# A nanobody against an archaeal hemerythrin-like protein

The binder covers a mostly helical surface of an archaeal hemerythrin-like domain-containing protein. One helix supplies most of it, with exposed hydrophobic side chains beside a pair of aspartates, and neighboring helices form the edges.

Target sequence: MKPRDLPIKELIEKLKEEHASLPAIIDDAVITYKTGNLSGAFPVIAEVRETLSQHIIDEESVLLKLLIEKIGKEASEPYIKILQEHTKIMKLVEQSVESTYTGWTETEPNLNLLKETLAQHHKQEEDELFPKVLSLL

Starting nanobody: QVQLVESGGGLVQAGDSLRLSCAASGRTVSFSTMGWFRQAPGKERERVASINEDGSYTDYADSVKGRFTISRDNAKRTLYLQMNTLKPEDTAVYYCAALDDDWDVYWGQGTQVTVSS

This is the structural model for those sequences.
Amino acid sequence: MKPRDLPIKELIEKLKEEHASLPAIIDDAVITYKTGNLSGAFPVIAEVRETLSQHIIDEESVLLKLLIEKIGKEASEPYIKILQEHTKIMKLVEQSVESTYTGWTETEPNLNLLKETLAQHHKQEEDELFPKVLSLL
Amino acid sequence: QVQLVESGGGLVQAGDSLRLSCAASGRTVSFSTMGWFRQAPGKERERVASINEDGSYTDYADSVKGRFTISRDNAKRTLYLQMNTLKPEDTAVYYCAALDDDWDVYWGQGTQVTVSS
Repeated sequence: MKPRDLPIKELIEKLKEEHASLPAIIDDAVITYKTGNLSGAFPVIAEVRETLSQHIIDEESVLLKLLIEKIGKEASEPYIKILQEHTKIMKLVEQSVESTYTGWTETEPNLNLLKETLAQHHKQEEDELFPKVLSLL
Repeated sequence: QVQLVESGGGLVQAGDSLRLSCAASGRTVSFSTMGWFRQAPGKERERVASINEDGSYTDYADSVKGRFTISRDNAKRTLYLQMNTLKPEDTAVYYCAALDDDWDVYWGQGTQVTVSS
């Protein structure tokens, strides 16, 4: 999967849009399942994984690269720590997808933890990472 | 007690438009996501459209994309579905559903939409 080819300011706006849409996609999967349509819920959960995978690649390969080029690795360290949370996030995503094969009893807690983890992570990106990148343009 | 009540269904001809409404009444509950679902006789219930709390995210089933528009008015606690260019295949009972912050689901009773050829 390759990073999206957008101007960095435009890419950040897209990433912010995805911060709003990802919890909505998770809720959409939940309402779909709880309304009795399990077969319809799985594609929605897969959309979460696809969206988040592309989102993470853009942040790590475009935004972090710019930071290191502009201010060096040492000064970039606080932002690198924010992005290191992506390992935990992707593990939760994969656990959420895999648990759909064992049942909703395991899936719902995984999706809940994912949604909470994303909210905290995305707040750090919007408060710290994105403003820093924008200031270097 | 929270109730969702659908309205706006009816009998129309192919090519016609209808607007469905779903009004919430009773205790004030904040809904994170709301959606429209439909079920035709002998078929599984399917998701038609969904919308998040501030309307920034919407999603549509492929079969209705470009023809139907979901919207919500949080001040009126009402969900809408504008259905344009109706087809006989759209014939179903349409249900409103809402999800609160604890992921509890609330349902409406349904409203019948019948599209004759």

All structures and outcomes here are computed predictions, not laboratory measurements. Residues are numbered sequentially along each chain, without an antibody numbering scheme. Each mutant makes one change to the parent sequence, the best nanobody so far.

## The hydrophobic face of the central helix

T33N replaces a CDR1 threonine that rests against target I31. The modelled interaction gets weaker. The asparagine meets target D27 and hydrogen-bonds to D28 and the backbone of A24, but it leaves I31, as does binder A97. The new polar contacts probably cannot repay the lost hydrophobic packing.

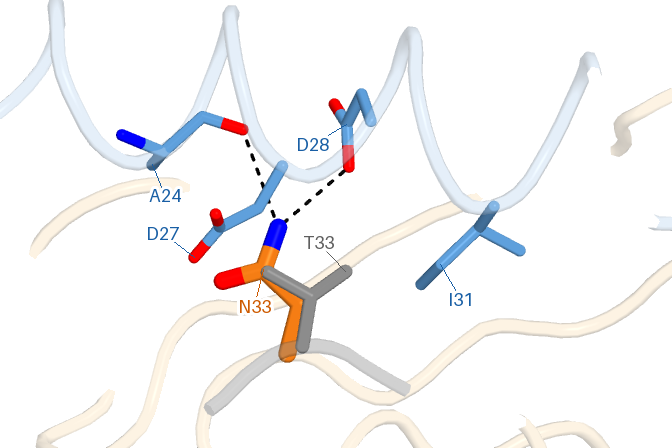
T33N near target A24, D27, D28 and I31, with the old side chain gray, the new one orange and target residues blue. In every panel, a dashed line is a polar contact in that particular model; the text counts only contacts that most of the models share.

V105Q changes a CDR3 valine that lies against target K34. This time the modelled interaction is far weaker, and no reliable pose emerges. With no contacts to read, we can only suspect that a flexible amide fits this spot poorly.

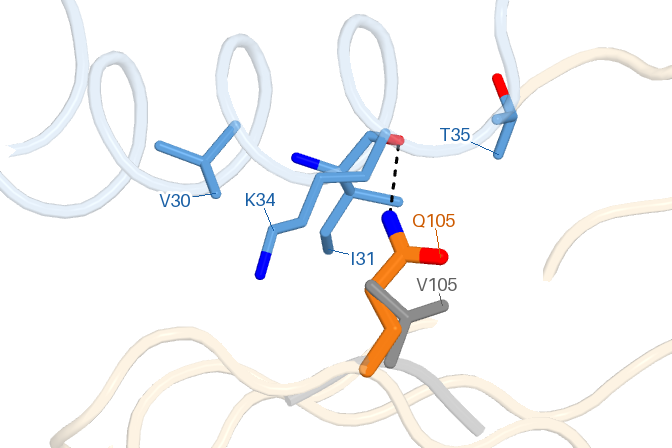
V105Q with target V30, I31, K34 and T35.

Binder L99, also in CDR3, touches target D27, V30 and I31, and L99V shortens it by one carbon. The result is a weaker modelled interaction. Valine keeps D27 and I31 but misses V30, and binder R45 loses its hydrogen bond to the backbone of target T35. Leucine's reach and shape seem to matter.

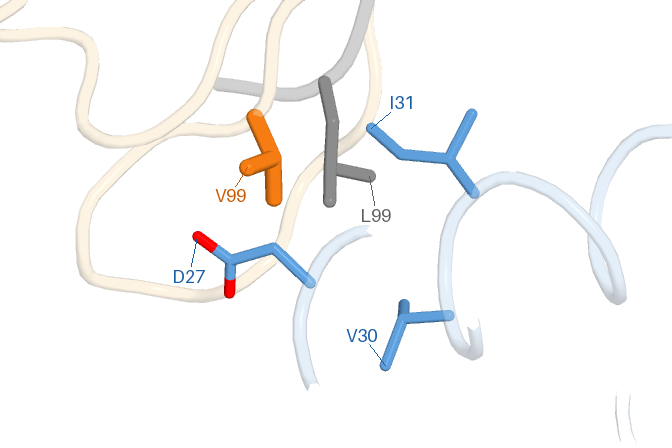
L99V beside target D27, V30 and I31.

T33M returns to the threonine on target I31, and the modelled interaction gets stronger. Methionine keeps I31 while extending across target A24, D27 and D28, and binder Y57 gains a hydrogen bond to D28. Unlike asparagine, this long nonpolar chain adds contacts without giving up the original one, which likely explains the difference. T33M joins the parent sequence.

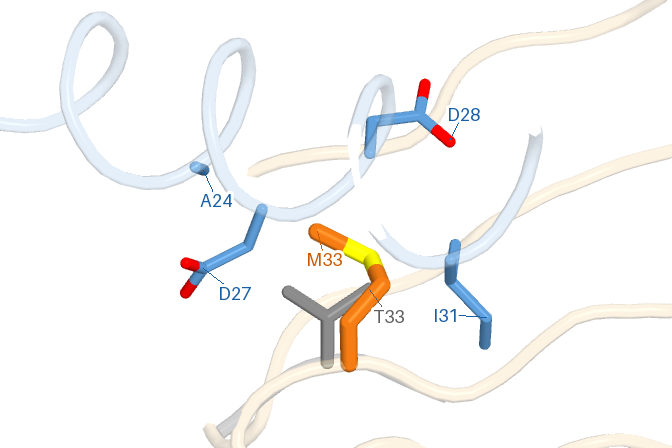
T33M with target A24, D27, D28 and I31.

## Around the rim of the interface

D101P alters a CDR3 aspartate that has no consistent contact with the target. The modelled interaction is essentially unchanged. Proline makes no steady contact either, so the loop appears to tolerate losing a charge and some flexibility here. The parent sequence keeps D101.

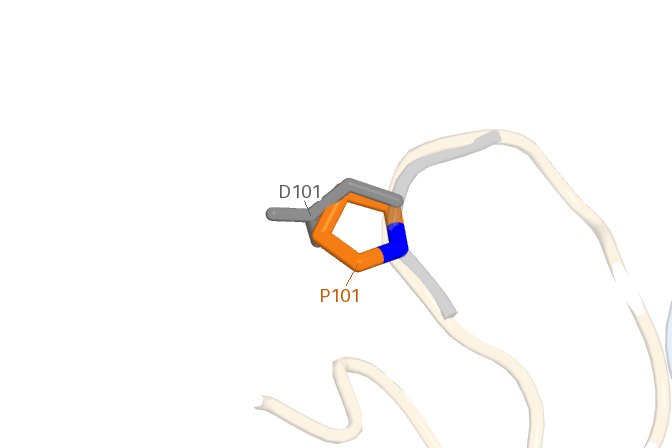
D101P, with no target residue close enough to draw.

In CDR2, Y57 lies over target A24, I25 and D28 and hydrogen-bonds to the last of these. Y57S makes the modelled interaction much weaker, leaving no dependable pose. Serine retains a hydroxyl, but presumably lacks both the length to deliver it to D28 and the ring to cover the helix.

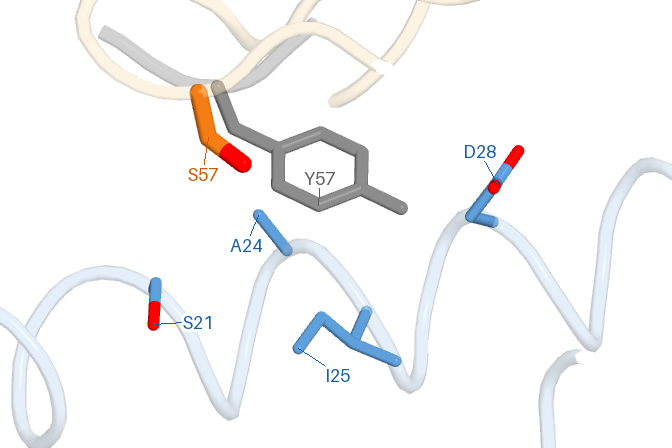
Y57S near target S21, A24, I25 and D28.

W103A removes a CDR3 ring that spans two target helices, touching I26 and V30 on one and E108, L111 and N112 on the other. The tryptophan also hydrogen-bonds to target D27 and, through its backbone, to K34. With alanine, the modelled interaction weakens. Only the backbone bond survives, suggesting that the site needs a large side chain to fill it.

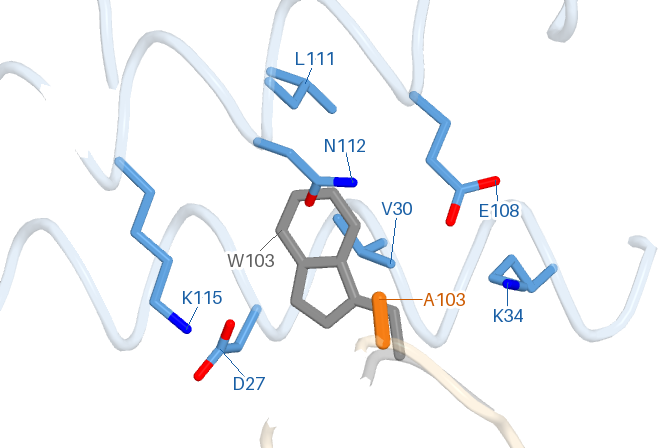
W103A with target D27, V30, K34, E108, L111, N112 and K115.

Y57L puts leucine in place of the tyrosine on target A24, I25 and D28. The modelled interaction weakens sharply. Leucine still covers A24 and I25, but both the packing and the hydrogen bond with D28 disappear, and binder M33 loses target A24. Hydrophobic bulk alone is apparently no substitute for tyrosine.

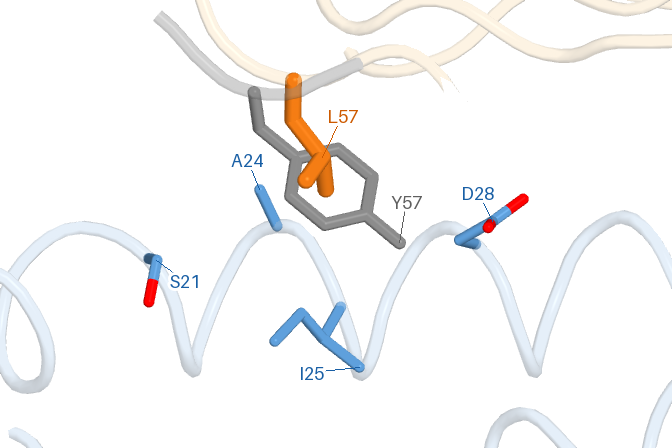
Y57L beside target S21, A24, I25 and D28.

V105H revisits the valine against target K34. A stronger modelled interaction follows. Histidine keeps K34 and adds both packing and a hydrogen bond with target T35, while binder F37 and A97 gain target G36 and T35, respectively, and a few contacts elsewhere drop away. Glutamine can form hydrogen bonds too, so the advantage may lie in a rigid ring that packs while positioning its polar atoms. The parent sequence now carries T33M and V105H.

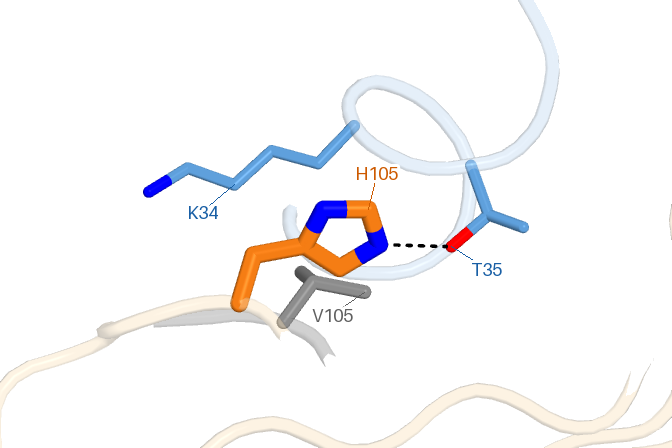
V105H with target K34 and T35.

## CDR3 over target I31

A98T enlarges a CDR3 alanine that only grazes target I31. The modelled interaction becomes far weaker, with no trustworthy pose. So slight a contact does not explain this, though a branched side chain might disturb the base of the loop.

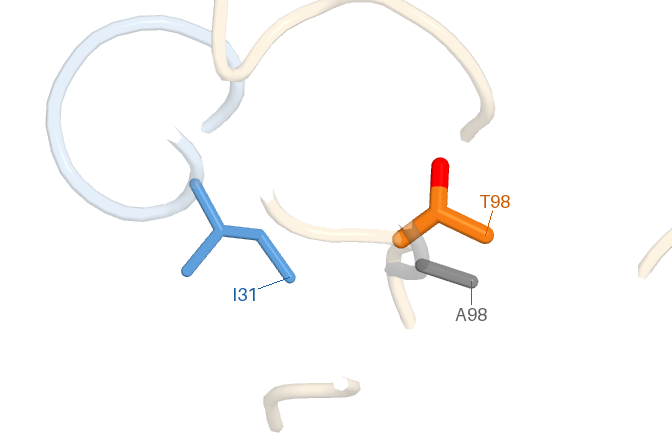
A98T, laid onto the parent sequence's pose, with target I31.

L99I swaps the leucine on target D27, V30 and I31 for its isomer. Here the modelled interaction gets much weaker. The nanobody shifts, and the isoleucine lands on target W104, away from all three former partners. Both valine and isoleucine branch right next to the backbone, so that shape may suit this position poorly even when the volume matches leucine's.

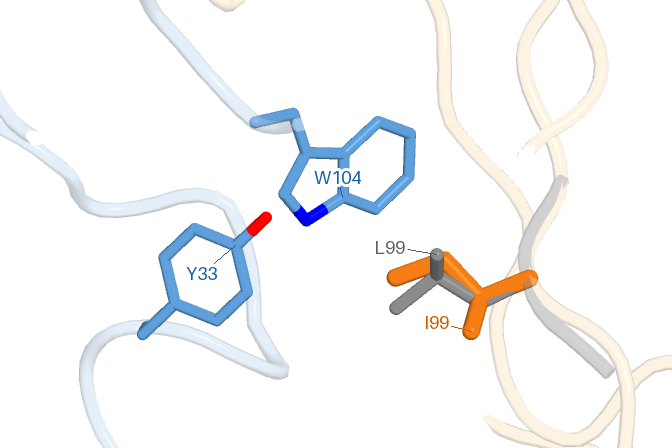
L99I near target Y33 and W104, with the old binder laid onto the new pose.

## CDR2 and CDR1 beside the acidic residues

Y57G deletes the side chain that covers target A24 and I25 and bonds to D28. The modelled interaction is greatly weakened, and the nanobody finds no convincing pose. Glycine replaces none of those contacts and may also loosen CDR2.

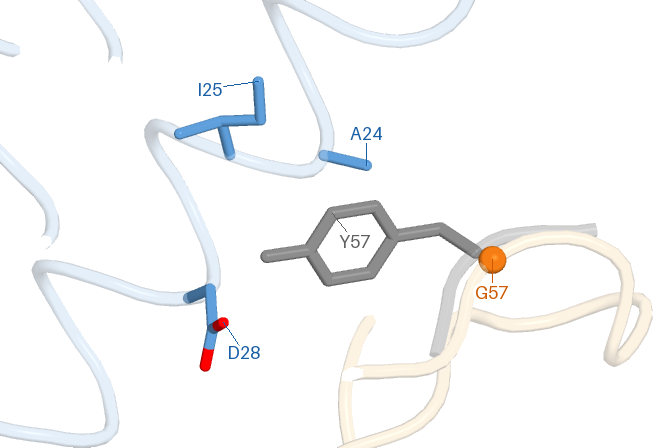
Y57G, laid onto the parent sequence's pose, with target A24, I25 and D28.

D59K reverses the charge of a CDR2 aspartate that sits near two like charges, target D28 and E47. The modelled interaction strengthens. Lysine forms a salt bridge with E47, so one change probably both relieves repulsion and adds attraction. D59K is carried forward with T33M and V105H.

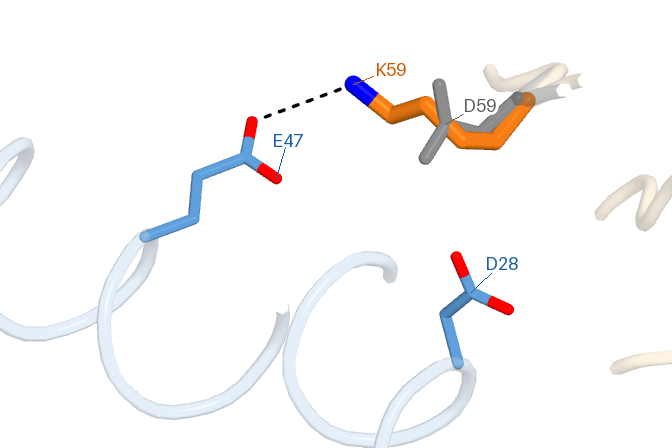
D59K with target D28 and E47.

G35V adds a side chain to a CDR1 glycine that is just within reach of target I31. That gives a weaker modelled interaction. Valine does pack against I31, but binder F37 loses target I31 and G36, and binder E44 loses a hydrogen bond to target N37. The added bulk seems to displace existing contacts.

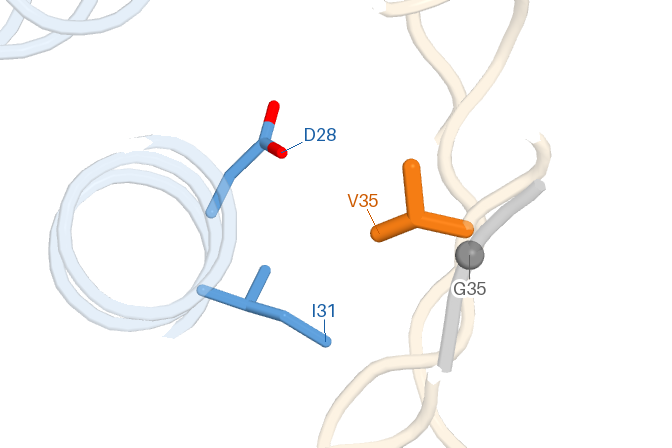
G35V beside target D28 and I31.

Y57A trims the tyrosine on target A24, I25 and D28 to a methyl group. The modelled interaction comes out weaker. Alanine merely brushes A24 and, like leucine, cannot supply the bond to D28. The contacts do not explain why it costs less than the other replacements here, although it is tested in a different parent sequence.

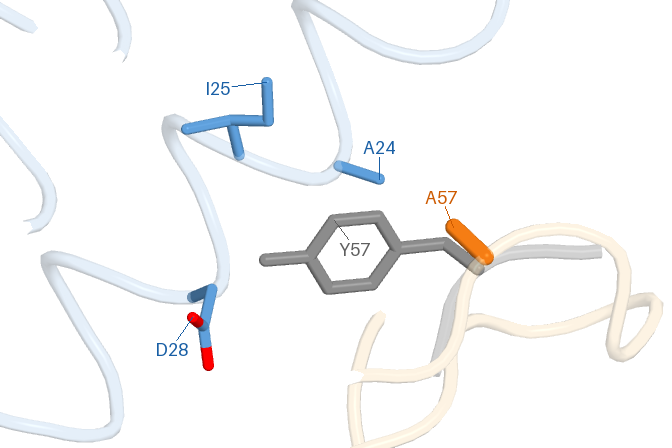
Y57A with target A24, I25 and D28.

S32K replaces a CDR1 serine that hydrogen-bonds to target D27. The modelled interaction stays about level, and the parent sequence keeps its serine. Lysine hardly reaches D27 and forms no salt bridge, so general charge attraction may simply offset the lost bond. An opposite charge nearby is no guarantee of a gain.

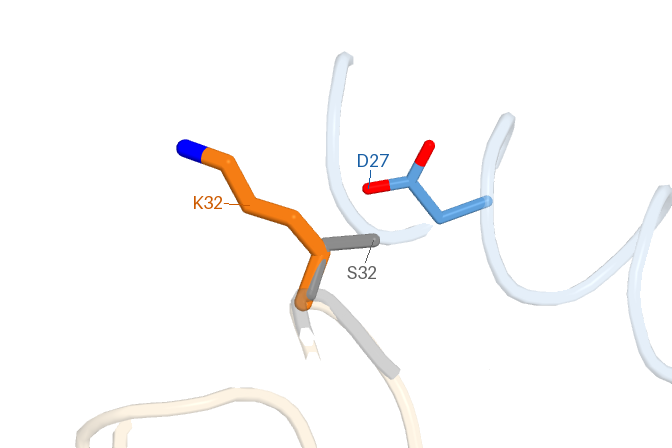
S32K near target D27.

## What this surface asks of a binder

The best design combines T33M, V105H and D59K. Its modelled interaction is far stronger than the starting nanobody's, and its interface is predicted with confidence.

Final nanobody: QVQLVESGGGLVQAGDSLRLSCAASGRTVSFSMMGWFRQAPGKERERVASINEDGSYTKYADSVKGRFTISRDNAKRTLYLQMNTLKPEDTAVYYCAALDDDWDHYWGQGTQVTVSS

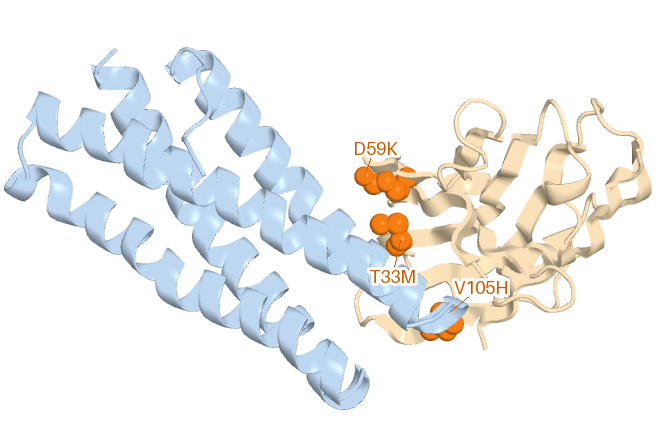
The final complex, with the target pale blue, the binder pale orange and side chains that differ from the start as orange spheres.

The predictions favor nonpolar cover around target V30 and I31, supplied by a long methionine at binder position 33 and leucine at 99, alongside F37 and A97. They also favor rings that both pack and hydrogen-bond: binder Y57 at target A24, I25 and D28, binder W103 between the helices and bonded to target D27, and binder H105 at target K34 and T35. Positive charge suits the acidic edge where it can form a salt bridge, as binder K59 does with target E47 and binder R47 does with target D28.

The predictions argue against shrinking binder Y57 or W103, adding bulk at G35 or A98, and using valine or isoleucine at 99. Asparagine at 33, glutamine at 105 and an acid at 59 are also disfavored. Binder positions 32 and 101 tolerate the one change tried at each, with no predicted gain.